# Fitting a minibinder to a glyoxalase, mutation by mutation

The surface this binder covered, on a glyoxalase from Actinomycetes, had two parts. One was a helical patch where small and aromatic side chains lay beside charged ones. The other was a stretch of beta strands offering hydrophobic side chains and exposed backbone.

Target sequence: MTTLFILDVPENKPVAAVAGEDPDVTVDHVGPYFRVVAEGPIVVDRRATGSRHAVWYSSVSGLLDSRITQWDKDALKVEPL

Starting minibinder, 66 residues: QEEIISKKDIVEVLFRLKKKQLYFVFMKFRDAVKKEIKEKGYLSLKAFQELFNKYLSSSAKLILNQ

The binder's first helix lay against the helical patch, around the target's Ala54, Tyr57 and Ser58. Its third helix ran along the strands, from the target's Trp71 and Ile68 to Leu64 and Phe5.

Every structure and binding outcome here is a prediction from a modelled interface, not a measurement. Each mutant was built on the best design so far, called the baseline, and compared with it. All mutations were in the binder.

## 1. Glutamate 3 to glutamine

Glu3, in the binder's opening loop, rested against the target's Lys73. Changing it to glutamine brought a predicted loss in affinity. Gln3 only grazed the target's Asp72 and Lys73. Removing a negative charge beside a lysine may have weakened their attraction, although contacts also shifted elsewhere. The starting design remained the baseline.

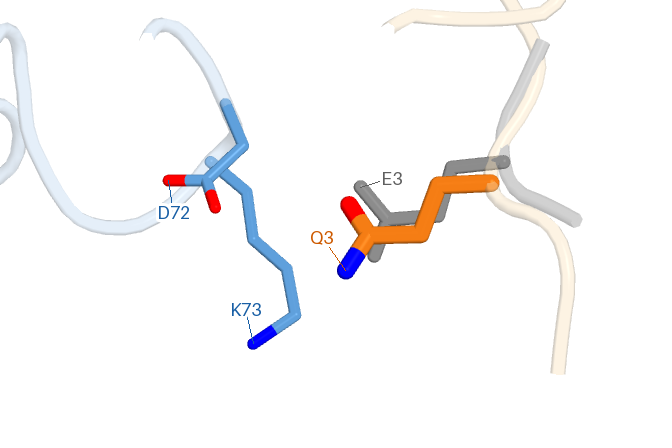
Glutamate 3 to glutamine near the target's Asp72 and Lys73, with the old side chain gray, the new one orange and target residues blue. Each close-up shows one of several predicted models, with close polar atoms joined by dashes; the text counts only contacts that most of the models share.

## 2. Serine 57 to glycine

The binder's Ser57, in the third helix, lightly brushed the target's Leu63, Leu64 and Ser66. The glycine mutant was expected to bind less tightly than the baseline and was dropped. Gly57 kept faint contact with Leu63 and Ser66. With so little contact to lose, the cost may have come from glycine's flexibility, which tends to destabilize helices.

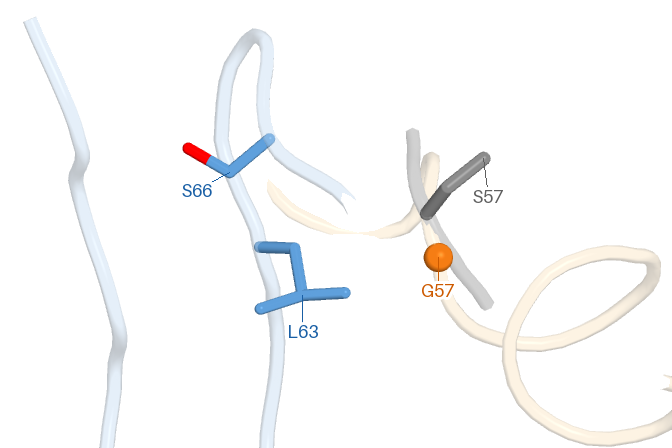
Serine 57 to glycine, beside the target's Leu63 and Ser66.

## 3. Lysine 8 to serine and valine 13 to isoleucine

Both mutations fell in the first helix, where Lys8 had no lasting target contact and Val13 sat against the target's Ala54, Tyr57 and Ser58. With serine and isoleucine in their places, the modelled interface was far better, and this mutant became the baseline.

Ser8 also made no lasting contact, while Ile13 covered Ala54 and Tyr57. Nearby, the binder's Arg16 settled onto the target's Ala54 and Val55. The larger isoleucine may have filled this hydrophobic spot better, but neither mutation was tested alone.

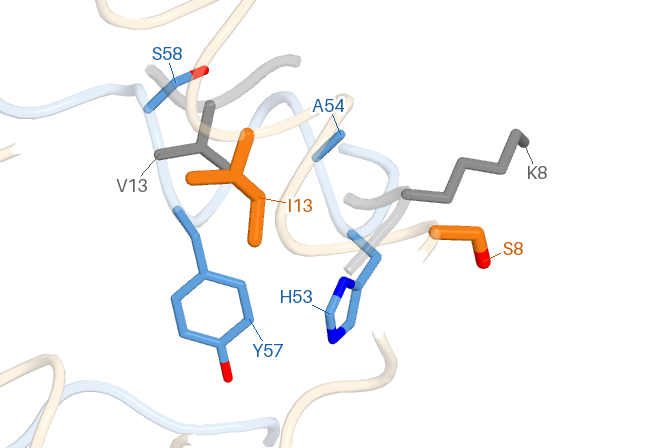
Lysine 8 to serine and valine 13 to isoleucine, with the target's His53, Ala54, Tyr57 and Ser58.

## 4. Lysine 20 to glutamine

Lys20, in the first helix, lay against the target's Leu7, formed a salt bridge with Glu11, and hydrogen-bonded to Asn12, Ser58 and, through its backbone, Ser61. Glutamine here was predicted to be strongly affinity-reducing and was not kept.

Gln20 still reached Leu7, Ser58 and Ser61 but lost Glu11 and Asn12. Next door, the binder's Gln21 switched its hydrogen bond from the backbone of the target's Val60 to that of Ser61. The penalty may therefore have depended on this neighbor as well as on the lost charge.

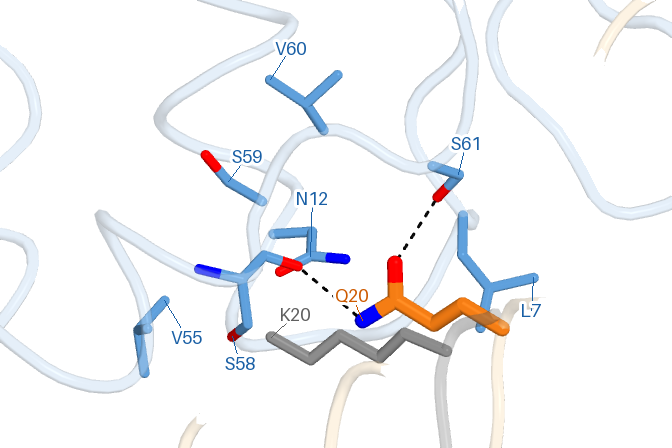
Lysine 20 to glutamine, among target residues including Leu7, Asn12, Ser58 and Ser61.

## 5. Glutamate 12 to aspartate

From the first helix, Glu12 formed a salt bridge with the target's Arg52 and touched Ala54. With aspartate, the modelled complex was probably more loosely bound, so the baseline stood. The shorter side chain kept Ala54 but lost the bridge. That loss need not have been the cause, since aspartate also suits helices less well than glutamate.

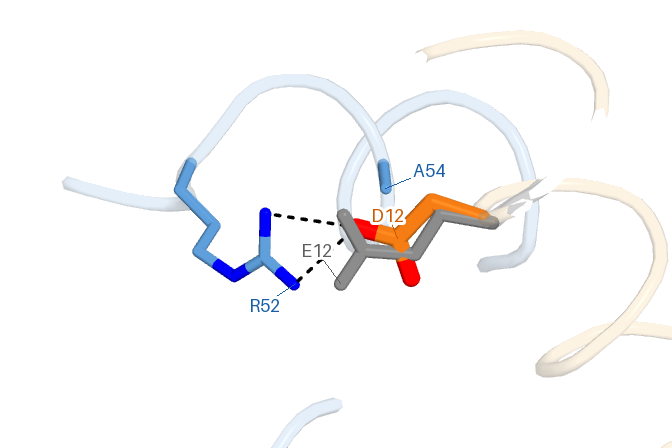
Glutamate 12 to aspartate, next to the target's Arg52 and Ala54.

## 6. Asparagine 53 to glutamine

Asn53, in the third helix, nestled against the target's Arg67 and Ile68 and hydrogen-bonded to the Ile68 backbone. The glutamine mutant showed a large loss in computed affinity and was discarded.

Gln53 retained only Arg67, and the binder's Gln49 lost its hold on Ile68 too. Glutamine carries the same amide one carbon farther out, which suggests that bonding to this strand required a precise reach.

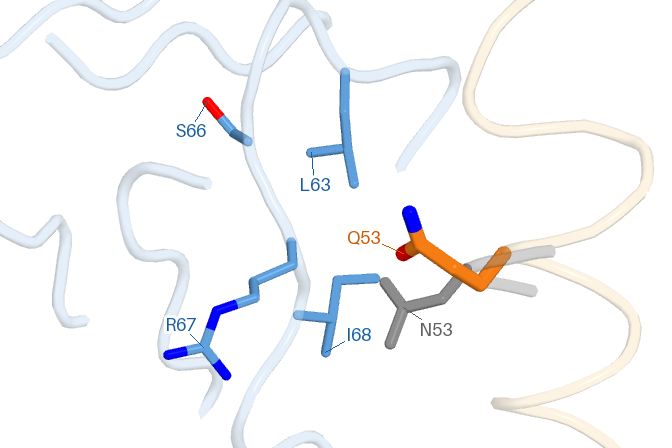
Asparagine 53 to glutamine, with the target's Leu63, Ser66, Arg67 and Ile68.

## 7. Arginine 16 to glutamate

Arg16, in the first helix, lay over the target's Ala54 and Val55, pairing with Glu11 while sitting close to the positive Arg52. The glutamate mutant was predicted to bind less tightly, so arginine stayed.

Glu16 paired with Arg52 but now faced a like charge in Glu11, and it no longer touched Val55. The binder's Lys20 also lost its bridge to Glu11. The new ion pair apparently did not make up for this wider disturbance.

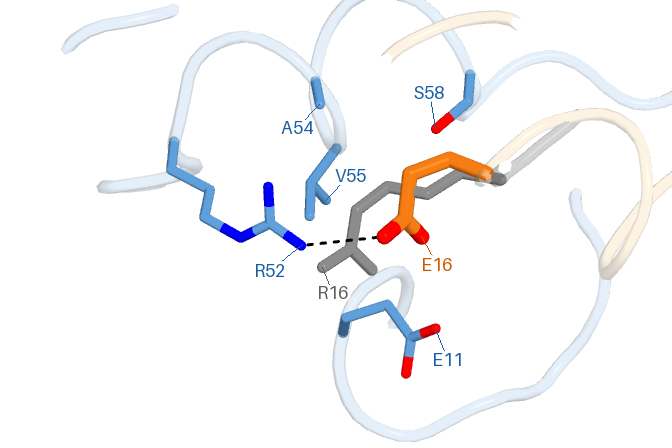
Arginine 16 to glutamate, among the target's Glu11, Arg52, Ala54, Val55 and Ser58.

## 8. Glutamine 49 to leucine and serine 59 to alanine

In the third helix, Gln49 leaned on the target's Ile68 and hydrogen-bonded to the backbones of Ile68 and Trp71. The binder's Ser59 skimmed the target's Ser61, Gly62 and Leu63. The predicted interface with leucine and alanine was worse, and neither was kept.

Leu49 touched Ile68 without the hydrogen bonds, and Ala59 just reached Ser61. Branched leucine may have fitted the strand poorly, though this pairing could not separate the two effects.

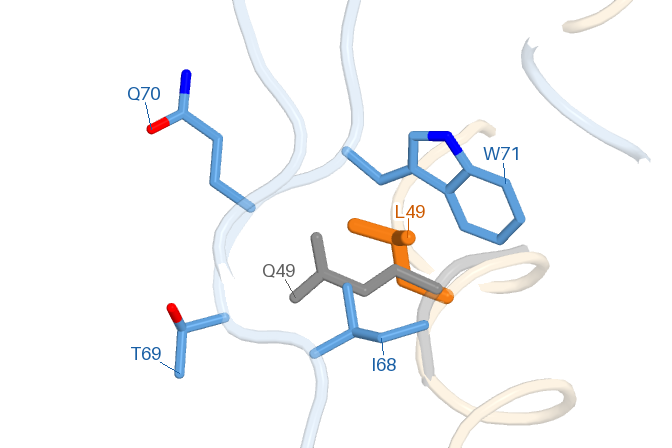
Glutamine 49 to leucine, beside the target's Ile68, Thr69, Gln70 and Trp71.

## 9. Glutamine 49 to methionine

Here Gln49, with its bonds to the backbones of the target's Ile68 and Trp71, was changed alone. Methionine was predicted to be roughly affinity-neutral, leaving the baseline unchanged. Met49 stretched along the target's Ile68, Thr69 and Gln70, so broader contact from a flexible side chain may have offset the missing hydrogen bonds.

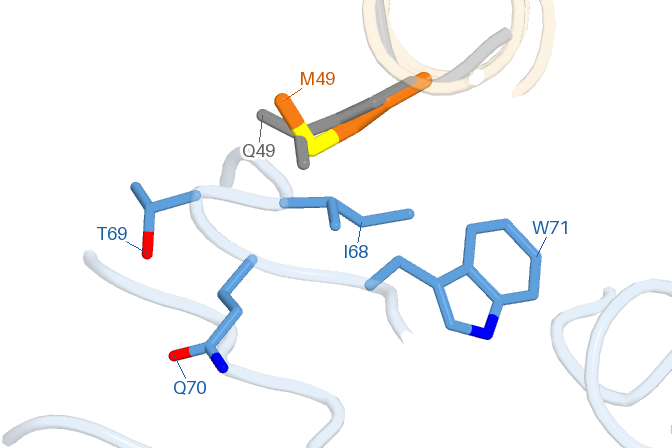
Glutamine 49 to methionine, beside the target's Ile68, Thr69, Gln70 and Trp71.

## 10. Glutamine 21 to methionine

Gln21, in the loop after the first helix, touched the target's Ser61 and hydrogen-bonded to the Val60 backbone. With methionine, the modelled complex appeared more tightly bound, and the mutation was carried forward.

Met21 stayed against Ser61 without the hydrogen bond, while the binder's Phe52 gained contact with the target's Ile68. Methionine may have been easier to bury than a polar amide, but the contacts did not clearly explain the gain.

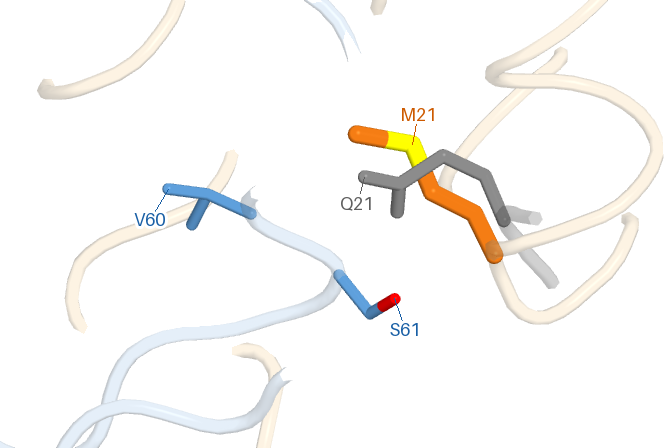
Glutamine 21 to methionine, near the target's Val60 and Ser61.

## 11. Lysine 20 to glutamine, beside Met21

On the new baseline, Lys20 still engaged the target's Leu7, Glu11, Asn12, Ser58 and Ser61. Changing it to glutamine gave essentially no change in predicted affinity, and lysine was retained.

Gln20 again lacked the salt bridge, but this time kept a hydrogen bond to Asn12. Farther away, the binder's Asp9 and Ser58 gained hydrogen bonds to the target's His53 and Asp65, respectively. A mutation that was very costly beside Gln21 was thus tolerated beside Met21.

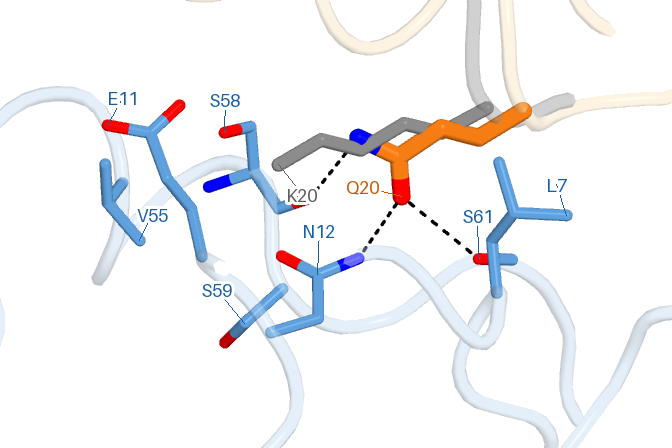
Lysine 20 to glutamine, among target residues including Leu7, Glu11, Asn12, Ser58 and Ser61.

## 12. Asparagine 53 to tyrosine

Asn53 still lay against the target's Arg67 and bonded to the Ile68 backbone. The tyrosine mutant was expected to bind far less tightly and was set aside.

Tyr53 touched only Arg67. Ile68 also lost its hydrogen bond with the binder's Gln49 and its contact with the binder's Phe52. As with glutamine, a larger side chain seemed to upset the fit along the strand.

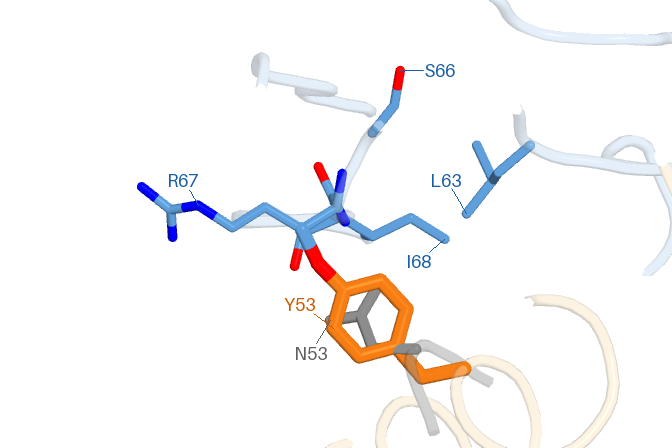
Asparagine 53 to tyrosine, with the target's Leu63, Ser66, Arg67 and Ile68.

## 13. Glutamate 12 to tyrosine and asparagine 53 to aspartate

This mutant altered both Glu12, partner of the target's Arg52, and Asn53, partner of its Ile68. The computed interface with tyrosine and aspartate was far worse, so the baseline held.

The binder could not be placed reliably, leaving no new contacts to interpret. Aspartate lacks asparagine's side-chain hydrogen bond donor, which may have mattered, but neither mutation could be singled out.

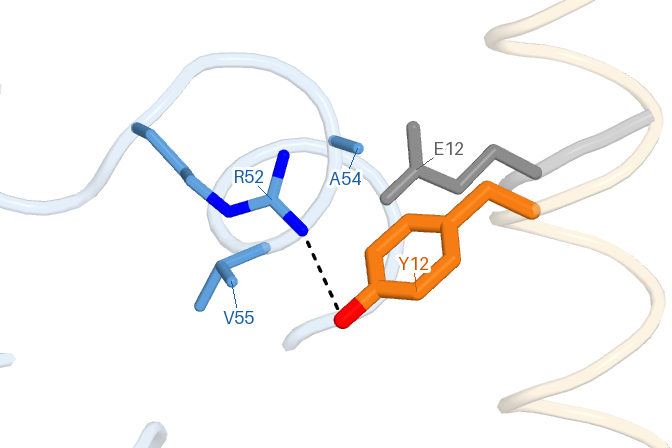
Glutamate 12 to tyrosine, drawn with the target's Arg52, Ala54 and Val55.

## 14. Glutamate 12 to valine

Glu12, which bridged to the target's Arg52 and touched Ala54, was next changed to valine. The prediction was about affinity-neutral, and glutamate stayed. Val12 kept only the Ala54 contact. The salt bridge therefore looked dispensable, perhaps because a nonpolar contact with alanine served equally well.

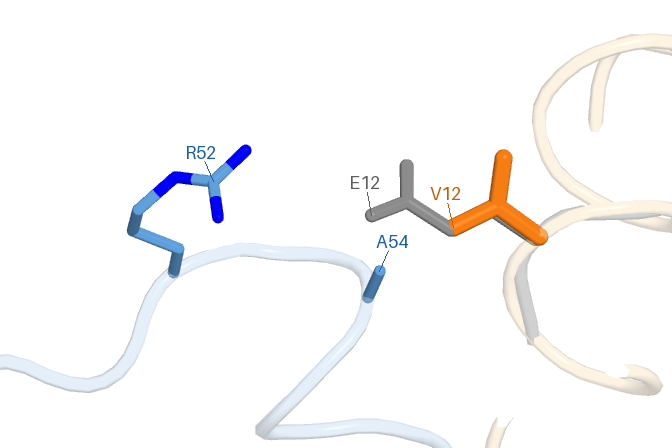
Glutamate 12 to valine, next to the target's Arg52 and Ala54.

## 15. Leucine 22 to proline

Leu22, in the loop after the first helix, made only glancing contact with the target's Tyr33. With proline, the complex was predicted to be more tightly bound, and this mutant became the baseline.

Pro22 itself hardly touched Tyr33, but the backbone of the binder's Lys20 gained a hydrogen bond to it. The binder's Asp9 also bonded to the target's His53, and its Leu56 met the target's Gly62. Proline restricts backbone motion and may have held the loop in a favorable shape.

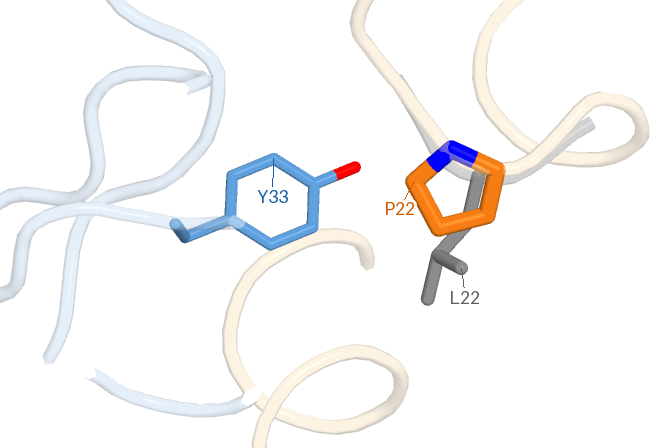
Leucine 22 to proline, near the target's Tyr33.

## 16. Aspartate 9 to isoleucine and glutamate 12 to arginine

In the first helix, Asp9 hydrogen-bonded to the target's His53, and Glu12 engaged Arg52 and Ala54. Introducing isoleucine and arginine left computed affinity about the same, and the pair was not adopted.

Ile9 merely brushed His53, as Arg12 did Ala54, and the binder's Ile13 lost its Ala54 contact. The original polar contacts may have added little, although opposing effects of the two mutations could not be excluded.

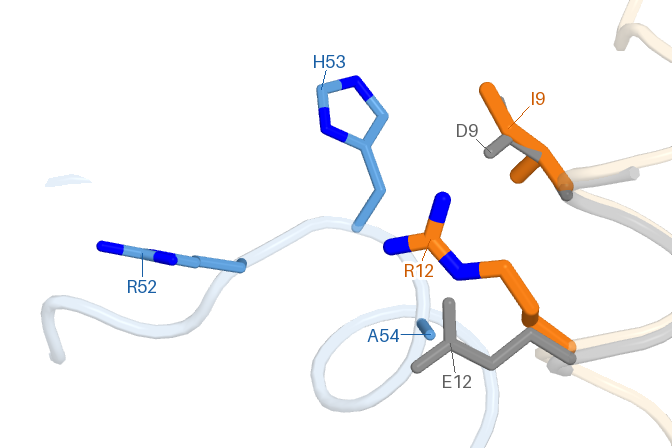
Aspartate 9 to isoleucine and glutamate 12 to arginine, with the target's Arg52, His53 and Ala54.

## 17. Serine 59 to alanine

In this baseline, the binder's Ser59 hydrogen-bonded to the backbone of the target's Ser61. The alanine mutant was expected to bind about equally well, so serine remained.

Ala59 only skimmed the target's Ser61 and Gly62, and its preference for helices may have balanced the lost bond. This pointed to leucine as the trouble in mutant 8, though the baseline had since changed.

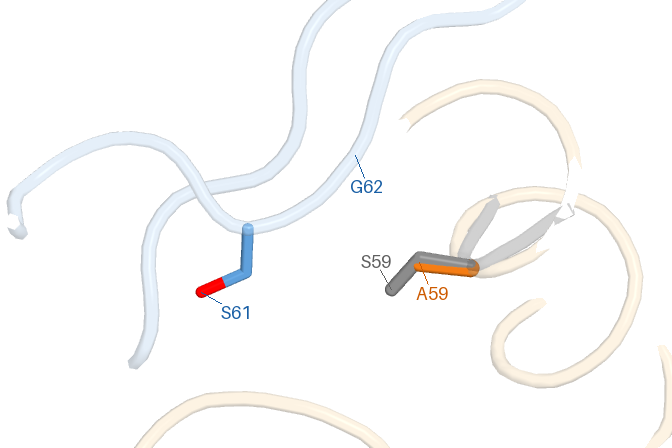
Serine 59 to alanine, beside the target's Ser61 and Gly62.

## What this target wants from a binder

The best design was mutant 15, predicted to bind far better than the start. It carried lysine 8 to serine, valine 13 to isoleucine, glutamine 21 to methionine and leucine 22 to proline.

Final sequence: QEEIISKSDIVEILFRLKKKMPYFVFMKFRDAVKKEIKEKGYLSLKAFQELFNKYLSSSAKLILNQ

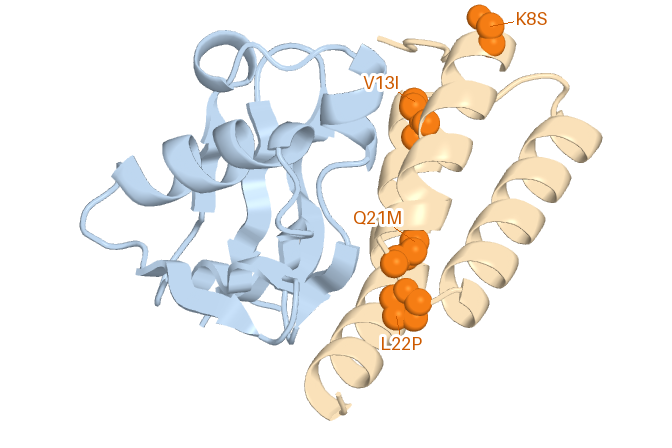
The whole final complex, with the target pale blue, the binder pale orange and side chains that differ from the start as orange spheres.

On the helical patch, the predictions favored a hydrophobic center, with the binder's Ile13 (introduced alongside Ser8) on the target's Ala54 and Tyr57. Facing the target's Glu11, they preferred arginine to glutamate at binder position 16. Lysine was the safer choice at 20, where glutamine matched it only beside Met21. In the following loop, they favored nonpolar methionine at 21 and rigid proline at 22.

Along the strands, the clearest preference was for asparagine at binder position 53, a short amide that bonded to the target's Ile68 backbone. Position 49 accepted a long, flexible glutamine or methionine. The binder's Leu45, Phe52, Leu56, Ala60, Ile63 and Leu64 supplied a hydrophobic face, though no mutant tested them. Its polar contacts at 12 and 59, and perhaps 9, appeared replaceable.

The predictions argued most firmly against larger side chains at binder position 53. They also disfavored reversing the charge at 16, replacing Glu3 with glutamine, placing glycine in the helix at 57 and, probably, shortening Glu12 to aspartate.